# Substitutions in a minibinder against a helix-turn-helix protein

The target was a helix-turn-helix protein.

Target sequence: MLNDQSSSIKPMKKKTKTKKDYTKLKQQFGAHLQKIRQDKGLSLREVAQNCDLDDSNISKMEHGRFNVQISTIYELAKGLNLHPADLLKYDFE

Starting minibinder: DEEADERRDAARRRAFRQLFDILLDQLDDLLEAAADSGDEESRRKARRLQKALDEFVRFMEEFDQGKIDDDEAQAILAKLVSKVIRVIA

Predicted starting complex, target first:
């Protein structure tokens, strides 16, 4: 059994991409998310009650510490009673 | 002030592009997972995801060419996200 074939270390086209730092984008999204929630007067638990995210994960997103996925955008919109497009309407600077 | 507006527009478009790259990467991963499954339902799902991917790539090309303004970009993005959610749900 050979170990030099450790699952084809060249997994896909992703190896050809430079890993990008999205920290600023995540922080900007998080600030936008928090502002929406606070403007609606909702606690983290109240948002979590209306979607399949827990309050810890929502808190991490608000602080730029969680990767935003397509399913997460949908759940956040549901928890905030918004259309998904409204979550993406913010200044990116 | 024209130069300041151009800098804000450029920064906003770079941020849109970064978001598109993230979502494109996730869509590509979903397509690969569906294509690898091998059953008929997964193949149908993979075809629907491939169509969404092709549409998104053309959108990104048009966005890079300046043919799509920010309001259109947000609307198209919301539509694409909704389509993908319907396929994977």
């Amino acid at each position: 059994m050979l170990n030099d074939q450790s699952s084809s270390i060249k997994p896909m086209k992703k190896k050809t991409k430079t890993k990008k730092d999205y920290t600023k984008l995540k922080q900007q999204f998080g600030a936008h998310l928090q502002k929406i929630r606070q403007d609606k007067g909702l606690s983290l638990r109240e948002v979590a009650q209306n979607c399949d995210l827990d309050d810890s994960n929502i808190s991490k997103m608000e602080h730029g510490r969680f990767n935003v996925q397509i399913s997460t955008i949908y759940e956040l919109a549901k928890g905030l009673n918004l259309h998904p497009a409204d979550l993406l309407k913010y200044d990116f600077e | 002030d024209e130069e300041a507006d151009e800098r804000r527009d450029a920064a906003r478009r770079r941020a849109f592009r970064q978001l598109f790259d993230i979502l494109l990467d996730q869509l590509d991963d979903l397509l690969e997972a569906a294509a690898d499954s091998g059953d008929e339902e997964s193949r149908r799902k993979a075809r629907r995801l491939q169509k969404a991917l092709d549409e998104f790539v053309r959108f990104m090309e048009e966005f890079d060419q300046g043919k799509i303004d920010d309001d259109e970009a947000q609307a198209i993005l919301a539509k694409l996200v909704s389509k993908v959610i319907r396929v994977i749900a």

All structures and binding effects below were computed, not measured.

## Gln18Glu, Asp28Leu and Ala78Ile

The binder received glutamate in place of Gln18 and leucine in place of Asp28 on helix 1, plus isoleucine in place of Ala78 on helix 3. The starting design had no reliable placement on the target, so their contacts were unknown. In this binder, the substitutions reduced predicted binding. The variant also lacked a dependable pose, leaving the loss unexplained.

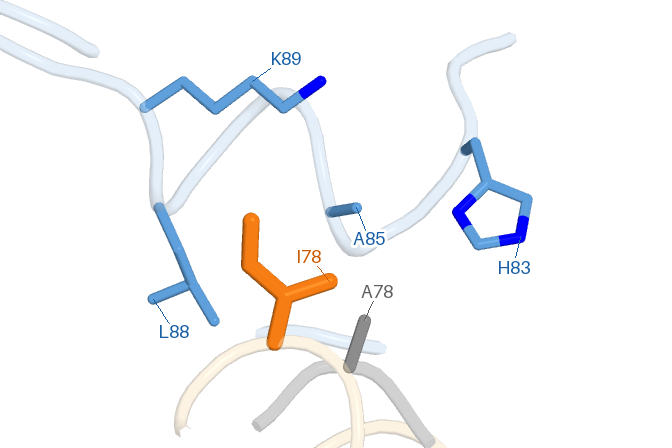
Isoleucine in place of Ala78 near target Ala85 and Leu88, with the old side chain gray, the new one orange and target residues blue. Only one of the repeated predictions is pictured each time, with dashes for its possible hydrogen bonds; the description keeps to bonds found in a majority of the models.

## Ala15Asn and Glu32Ile

Asparagine went in place of Ala15 and isoleucine in place of Glu32, both on helix 1 and without known partners. With these substitutions, the binder likely ranked alongside the starting design. Its placement remained uncertain, and the starting design stayed the current lead.

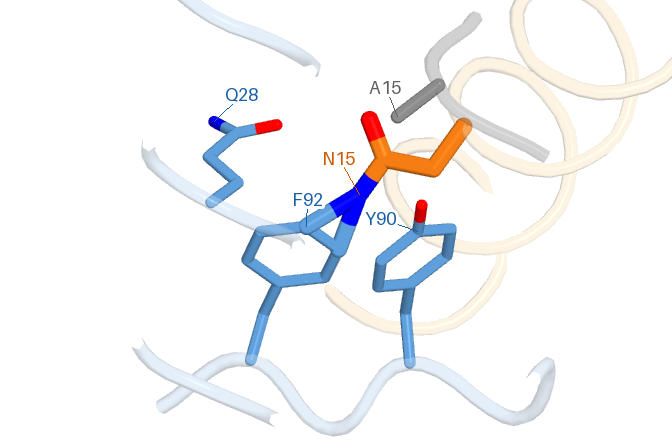
Asparagine in place of Ala15 near target Gln28 and Phe92.

## Asp25Glu and Gln26Ser

Helix 1 took glutamate in place of Asp25 and serine in place of Gln26, neither of which had defined contacts. The computed outcome was a more stable complex, and this variant became the current lead.

A credible pose emerged. Ser26 lay against target Gln69 and Ile70 and hydrogen-bonded to the Ile70 backbone, while Glu25 grazed target Thr16, Lys17 and Thr18. A short polar side chain at 26 may have let the helix approach that backbone, although neither substitution was tested alone.

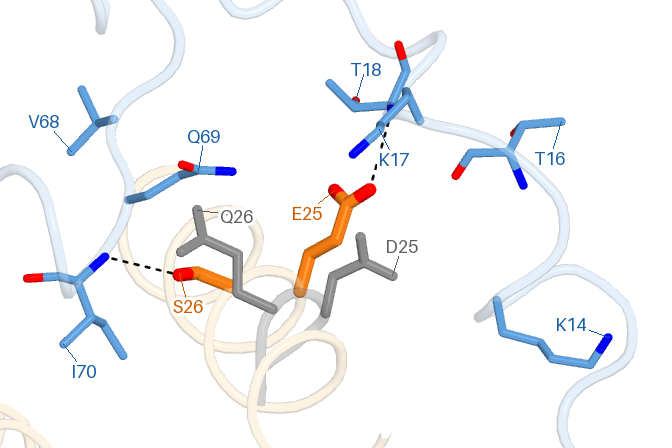
Serine in place of Gln26 and glutamate in place of Asp25, with target Lys17, Gln69 and Ile70.

## Ser26Met, Leu27Ile, Leu30Ile and Leu77His

This variant had methionine in place of Ser26, isoleucine in place of both Leu27 and Leu30, and histidine in place of Leu77. Ser26 had bonded to the target Ile70 backbone, Leu27 had brushed Ile70, Leu30 had no lasting contact, and Leu77 had rested on target Leu88.

The expectation was that the set weakened binding greatly. No reliable pose remained. Methionine could not supply serine's hydroxyl and histidine brought polarity to a nonpolar contact, so either might have contributed.

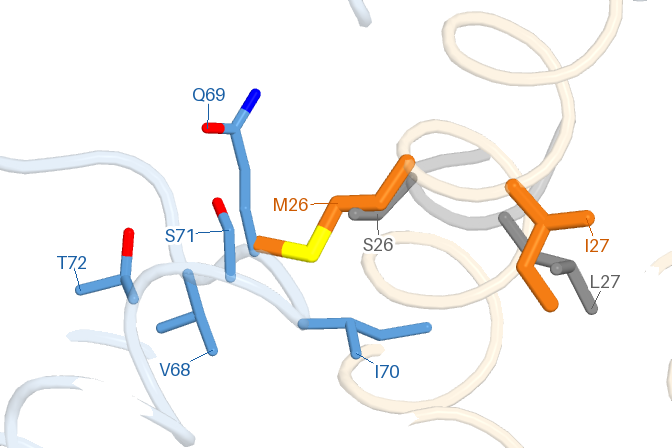
Methionine in place of Ser26 and isoleucine in place of Leu27, laid onto the earlier pose near target Gln69 and Ile70.

## Leu24Tyr and Ser26Asp

Tyrosine went in place of Leu24, which had no steady partner, and aspartate in place of Ser26, which met target Gln69 and Ile70. In comparison to the current lead, the variant showed essentially no change in predicted affinity and was not kept. Tyr24 stayed unengaged. Asp26 retained the Gln69 contact and the Ile70 backbone bond, suggesting that either short polar residue could serve.

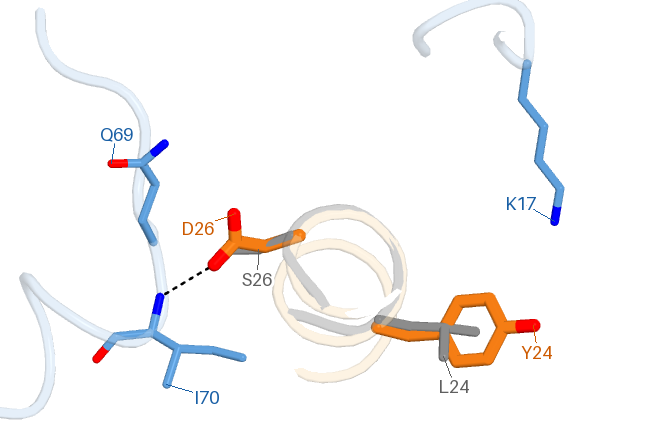
Aspartate in place of Ser26 and tyrosine in place of Leu24 near target Lys17, Gln69 and Ile70, with the old binder laid onto the new pose.

## Ala15Leu, Ile22Arg, Leu23Tyr and Leu30Ala

Helix 1 received leucine in place of Ala15, arginine in place of Ile22, tyrosine in place of Leu23 and alanine in place of Leu30. Ala15 had touched target Phe92, and Ile22 target Tyr22, Leu25 and Val68. Leu23 had skimmed target Val68, Ile70 and Ile73, while Leu30 had no regular partner.

In this binder, the substitutions sharply reduced predicted binding. The pose became uncertain. A charge at 22 and extra bulk at 23 plausibly suited this hydrophobic surface poorly, though their effects could not be separated.

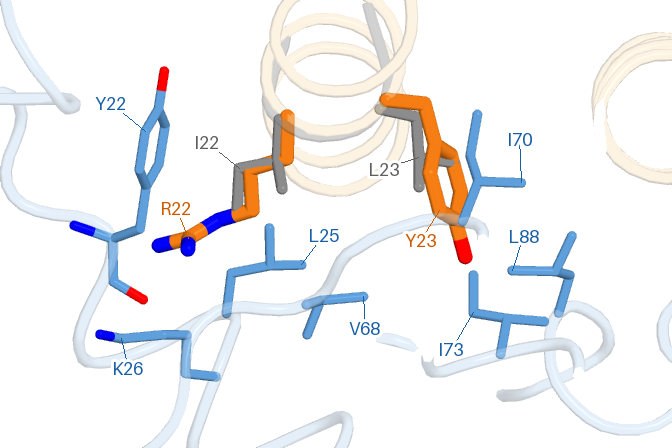
Tyrosine in place of Leu23 and arginine in place of Ile22, laid onto the earlier pose near target Leu25, Val68 and Ile70.

## Asp21Ile

The only substitution was isoleucine in place of Asp21, a helix 1 residue salt-bridged to target Lys20. With it, the binder likely ranked far below the current lead. The model no longer placed it reliably. Isoleucine cannot pair with lysine's charge, which suggested that the bridge helped hold the helix in position.

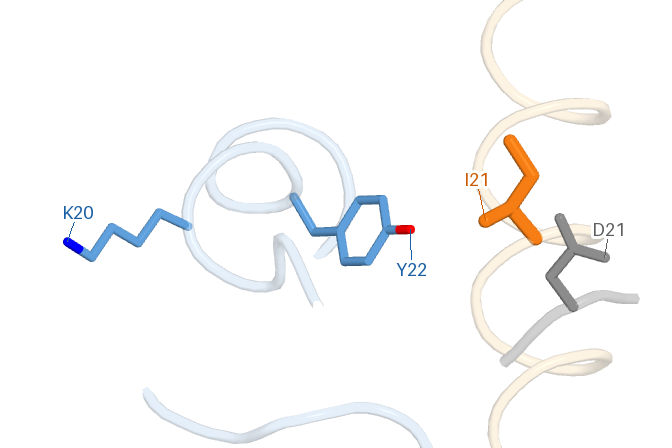
Isoleucine in place of Asp21 near target Lys20 and Tyr22.

## Arg8Tyr and Leu23Asn

Tyrosine went in place of Arg8, which formed a salt bridge with target Glu93, and asparagine in place of Leu23, which lightly touched target Val68, Ile70 and Ile73. The computed outcome was a much less stable complex. No trustworthy pose survived, perhaps because the variant both lost a charge pair and put an amide beside nonpolar side chains.

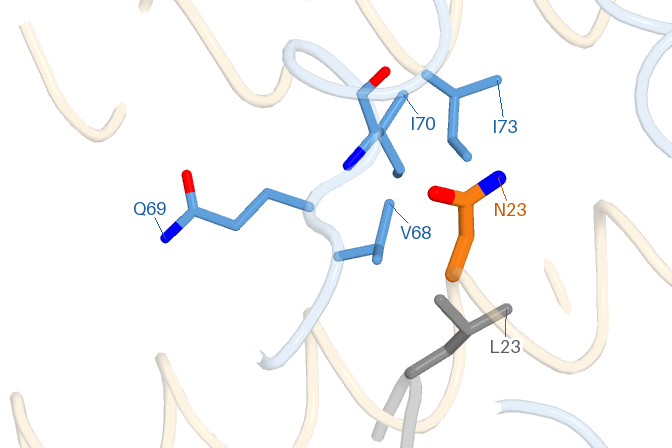
Asparagine in place of Leu23 near target Val68, Ile70 and Ile73.

## Arg8Tyr, Phe16Ser and Val84Met

Tyrosine in place of Arg8 was combined with serine in place of Phe16 and methionine in place of Val84. The old residues had paired with target Glu93, grazed target Phe92 and packed against target Ile70, respectively. The expectation was that the combination weakened binding.

The pose was again unresolved. The decline was smaller than in the previous variant, which shared Tyr8, hinting that Asn23 had added to that larger loss.

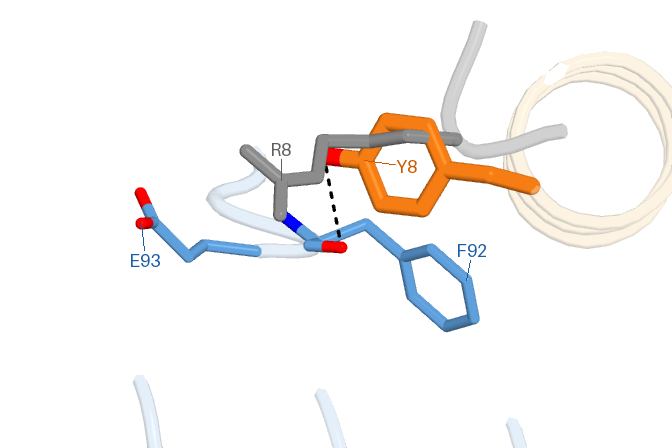
Tyrosine in place of Arg8 near target Phe92 and Glu93.

## Gln18Asp and Leu27Glu

Aspartate went in place of Gln18, which leaned on target Tyr22, and glutamate in place of Leu27, at the edge of target Ile70. In comparison to the current lead, the variant showed a large loss of predicted affinity. It had no dependable placement. Aspartate may have been too short to cover the tyrosine ring, or glutamate too polar beside Ile70.

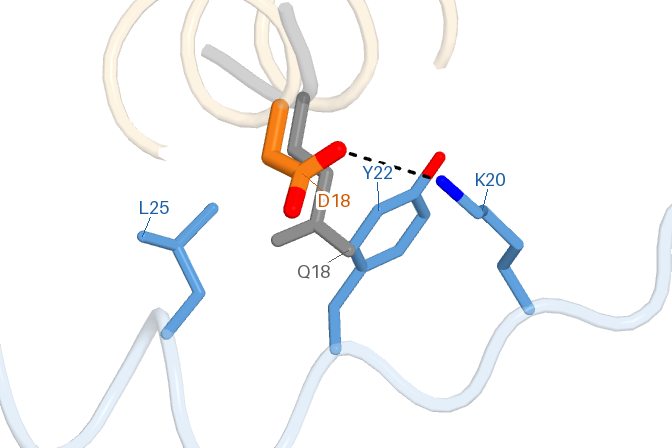
Aspartate in place of Gln18 near target Lys20 and Tyr22.

## Leu30Phe and Ile85Trp

The variant carried phenylalanine in place of Leu30, which had no steady target contact, and tryptophan in place of Ile85, a helix 3 residue nestled against target Ile70, Tyr74 and Pro84. In this binder, the pair greatly reduced predicted binding. The pose was lost. Tryptophan may have overfilled a site that fitted isoleucine, though Phe30 could also have disturbed the packing.

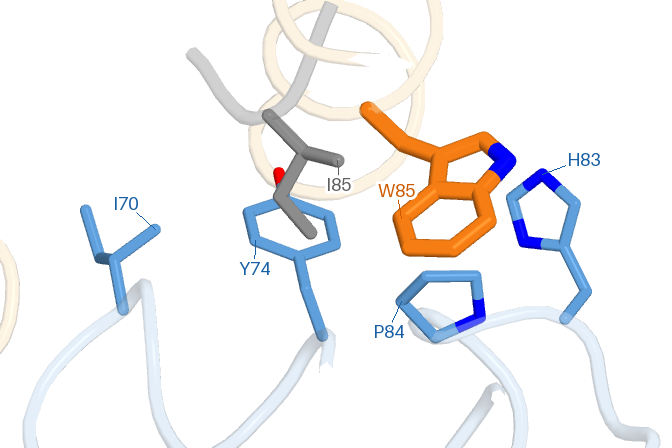
Tryptophan in place of Ile85 near target Ile70, Tyr74 and Pro84.

## Ala11Arg, Phe16Leu and Gln18Glu

Helix 1 took arginine in place of Ala11, leucine in place of Phe16 and glutamate in place of Gln18. Ala11 had no partner, Phe16 had just reached target Phe92, and Gln18 had lain on target Tyr22. With these substitutions, the binder likely ranked above the current lead, which it replaced.

The pose shifted. Leu16 packed more fully on Phe92, Glu18 kept Tyr22, and Arg11 made no steady contact. Binder Asp28 gained target Met12, while binder Ile22 left target Leu25 and binder Gln74 left target Lys89. The smaller leucine may have helped the helix settle, but no single substitution could be credited.

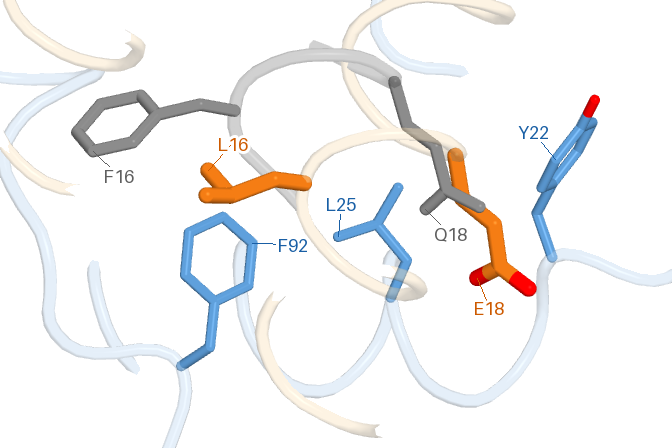
Glutamate in place of Gln18 and leucine in place of Phe16, with target Tyr22, Leu25 and Phe92.

## Ala15Arg

Arginine went in place of Ala15, whose methyl group touched target Phe92. The computed outcome was a more stable complex, and the substitution was carried forward. Arg15 retained Phe92 and also reached target Lys24. Its long, flexible stem probably added packing while leaving the charged tip exposed to water.

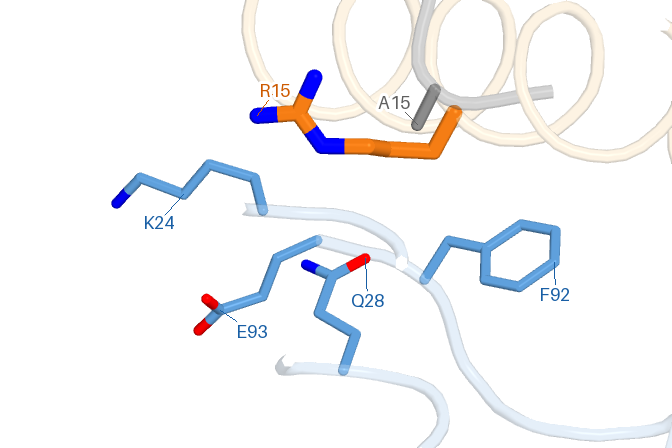
Arginine in place of Ala15 near target Lys24, Phe92 and Glu93.

## Val57Ile, Leu77Phe, Ala78Ile and Ser82Val

This variant had isoleucine in place of Val57 on helix 2 and, on helix 3, phenylalanine in place of Leu77, isoleucine in place of Ala78 and valine in place of Ser82. Val57 and Leu77 had no steady contacts in the current lead. Ala78 had packed on target Ala85, which Ser82 only brushed. The expectation was that the set strengthened binding, and it became the current lead.

Ile78 spanned target Ala85, Leu88 and Lys89, Val82 covered target His83 and Ala85, Phe77 grazed Leu88, and Ile57 stayed unengaged. Binder Leu23 settled onto target Val68, Gln69 and Ile70, while binder Arg12 left target Phe92. Greater nonpolar coverage probably helped. Ile78 had also appeared in the first variant, so its value might have depended on an established pose.

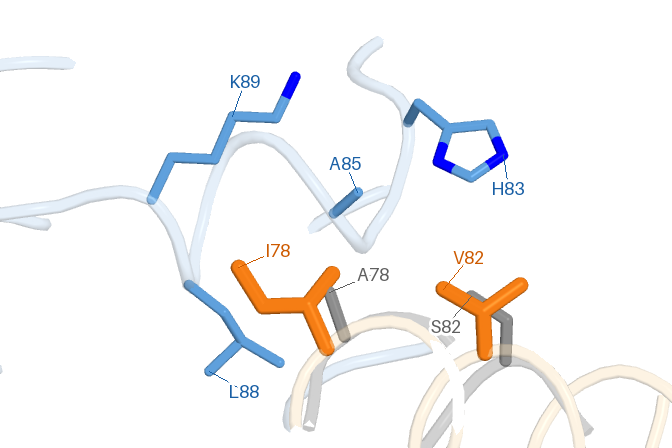
Isoleucine in place of Ala78 and valine in place of Ser82, with target His83, Ala85, Leu88 and Lys89.

## Glu61Lys and Gln74Lys

Lysine went in place of both Glu61, unengaged on helix 2, and Gln74, which hydrogen-bonded to the backbone of target Leu88 and Tyr90. In comparison to the current lead, the variant showed about the same predicted affinity and was set aside. Lys74 kept those bonds and added target Phe92, while binder Glu25 lost a salt bridge to target Lys17. Either long hydrogen-bond donor seemed adequate at 74.

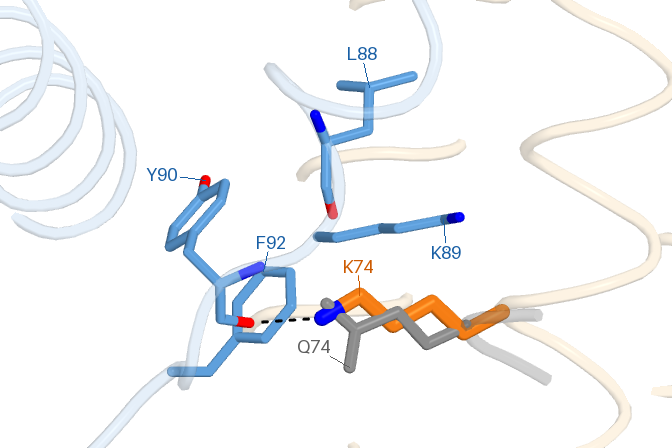
Lysine in place of Gln74 near target Leu88, Tyr90 and Phe92.

## Leu19Phe and Ser26Asp

Phenylalanine went in place of Leu19, which touched target Leu25 and Phe92, and aspartate in place of Ser26, which met target Gln69 and Ile70. In this binder, the pair boosted predicted binding, and both were kept.

Phe19 held leucine's contacts and extended to target Phe29, Val68 and Leu88. Asp26 preserved the Ile70 backbone bond. Binder Arg12 regained target Phe92, and binder Glu25 lost its bridge to target Lys17. Since Asp26 had earlier appeared in a neutral variant, the ring filling a hydrophobic pocket was the likelier cause.

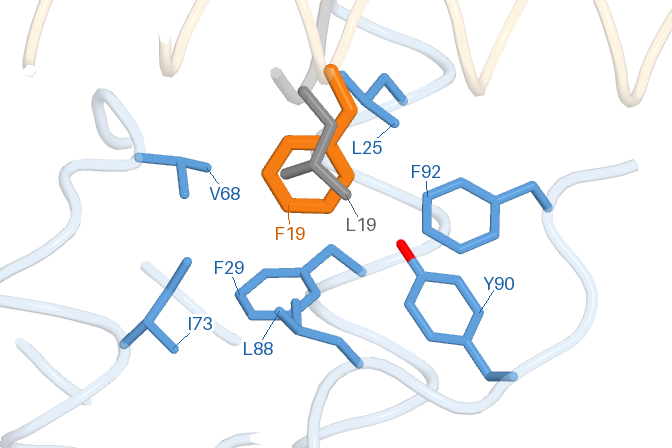
Phenylalanine in place of Leu19 among target Leu25, Phe29, Val68, Leu88 and Phe92.

## Glu61Lys

Lysine in place of Glu61, which had no steady partner, was tested alone. With it, the binder likely ranked alongside the current lead, which was retained. Binder Arg8 gained a salt bridge to target Glu93, but Lys61 itself stayed clear of the target, probably explaining why its charge mattered little.

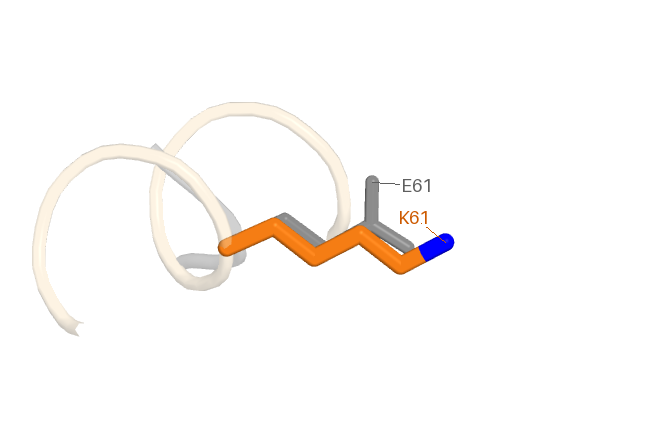
Lysine in place of Glu61, with no target residue close enough to be drawn.

## Arg15Ile and Phe19Leu

Isoleucine went in place of Arg15, which lay on target Lys24, Leu25 and Phe92, and leucine in place of Phe19, which occupied the neighboring pocket. The computed outcome was a less stable complex. Ile15 kept arginine's partners, whereas Leu19 lost target Phe29, Val68 and Leu88. This again pointed to the aromatic ring, although Ile15 may have contributed.

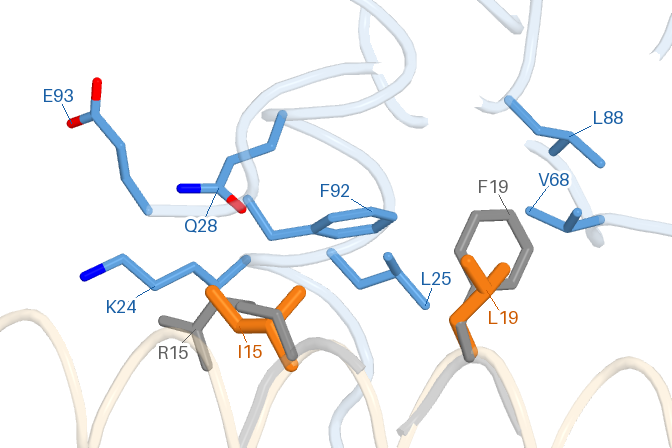
Leucine in place of Phe19 and isoleucine in place of Arg15, with target Lys24, Leu25, Val68, Leu88 and Phe92.

## Glu25Asn, Asp28Leu and Ala52Ile

The variant carried asparagine in place of Glu25, leucine in place of Asp28 and isoleucine in place of Ala52. Only Asp28 had steady contacts, packing on target Met12 and bonding to its backbone. The expectation was that the set left binding about unchanged, and it was not adopted. None of the new residues engaged the target, suggesting that the Met12 contact was dispensable.

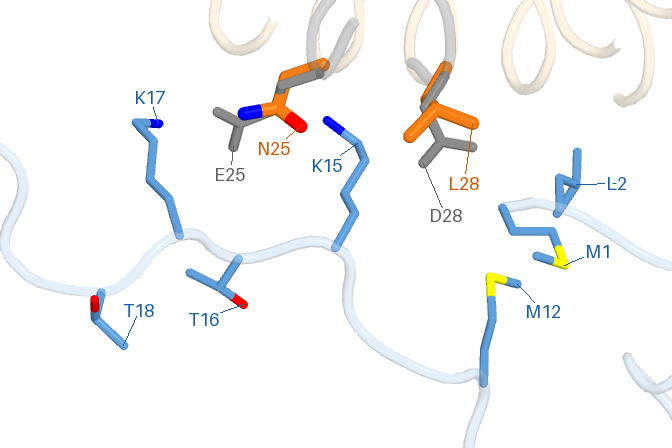
Asparagine in place of Glu25 and leucine in place of Asp28 near target Met12 and Lys17.

## The final design

The best design was the variant that introduced Phe19 with Asp26. It also carried Arg11, Arg15, Leu16, Glu18, Glu25, Ile57, Phe77, Ile78 and Val82. Its predicted binding far exceeded that of the start, and its interface was modelled with confidence.

Final sequence: DEEADERRDARRRRRLREFFDILLEDLDDLLEAAADSGDEESRRKARRLQKALDEFIRFMEEFDQGKIDDDEAQAIFIKLVVKVIRVIA

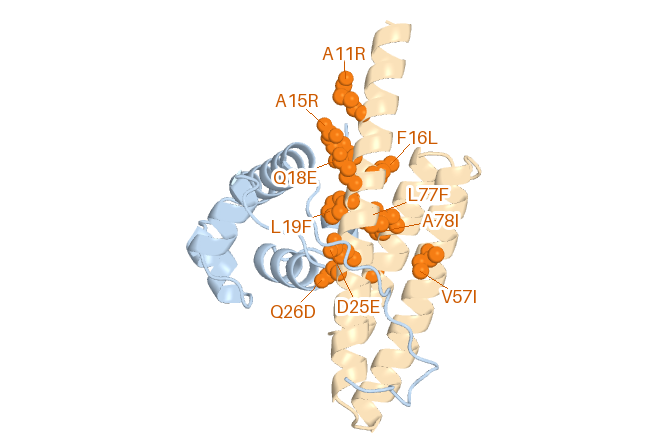
The final complex, with the target pale blue, the binder pale orange and side chains that differ from the start as orange spheres.

## What this target wanted from a binder

On binder helix 1, the predictions favored phenylalanine at 19, filling the pocket of target Leu25, Phe29, Val68, Leu88 and Phe92, flanked by arginine at 15, leucine at 16 and aliphatic residues at 22 and 23. They favored aspartate at 21 for target Lys20, glutamate at 18 against target Tyr22, and serine or aspartate at 26 for the target Ile70 backbone. Binder Arg8 and Arg11 met target Glu93.

On helix 3, they favored branched nonpolar residues at 78, 82, 84 and 85, covering target Ile70, Tyr74 and the stretch from His83 to Lys89, with glutamine or lysine at 74 bonding to the target backbone. Binder positions 24, 52 and 61 tolerated change.

The clearest thing to avoid was removing the charge at 21. Combined substitutions also cautioned against polar residues at 22, 23 and 27, tyrosine at 8, methionine at 26 and tryptophan at 85, although none of these was tested alone.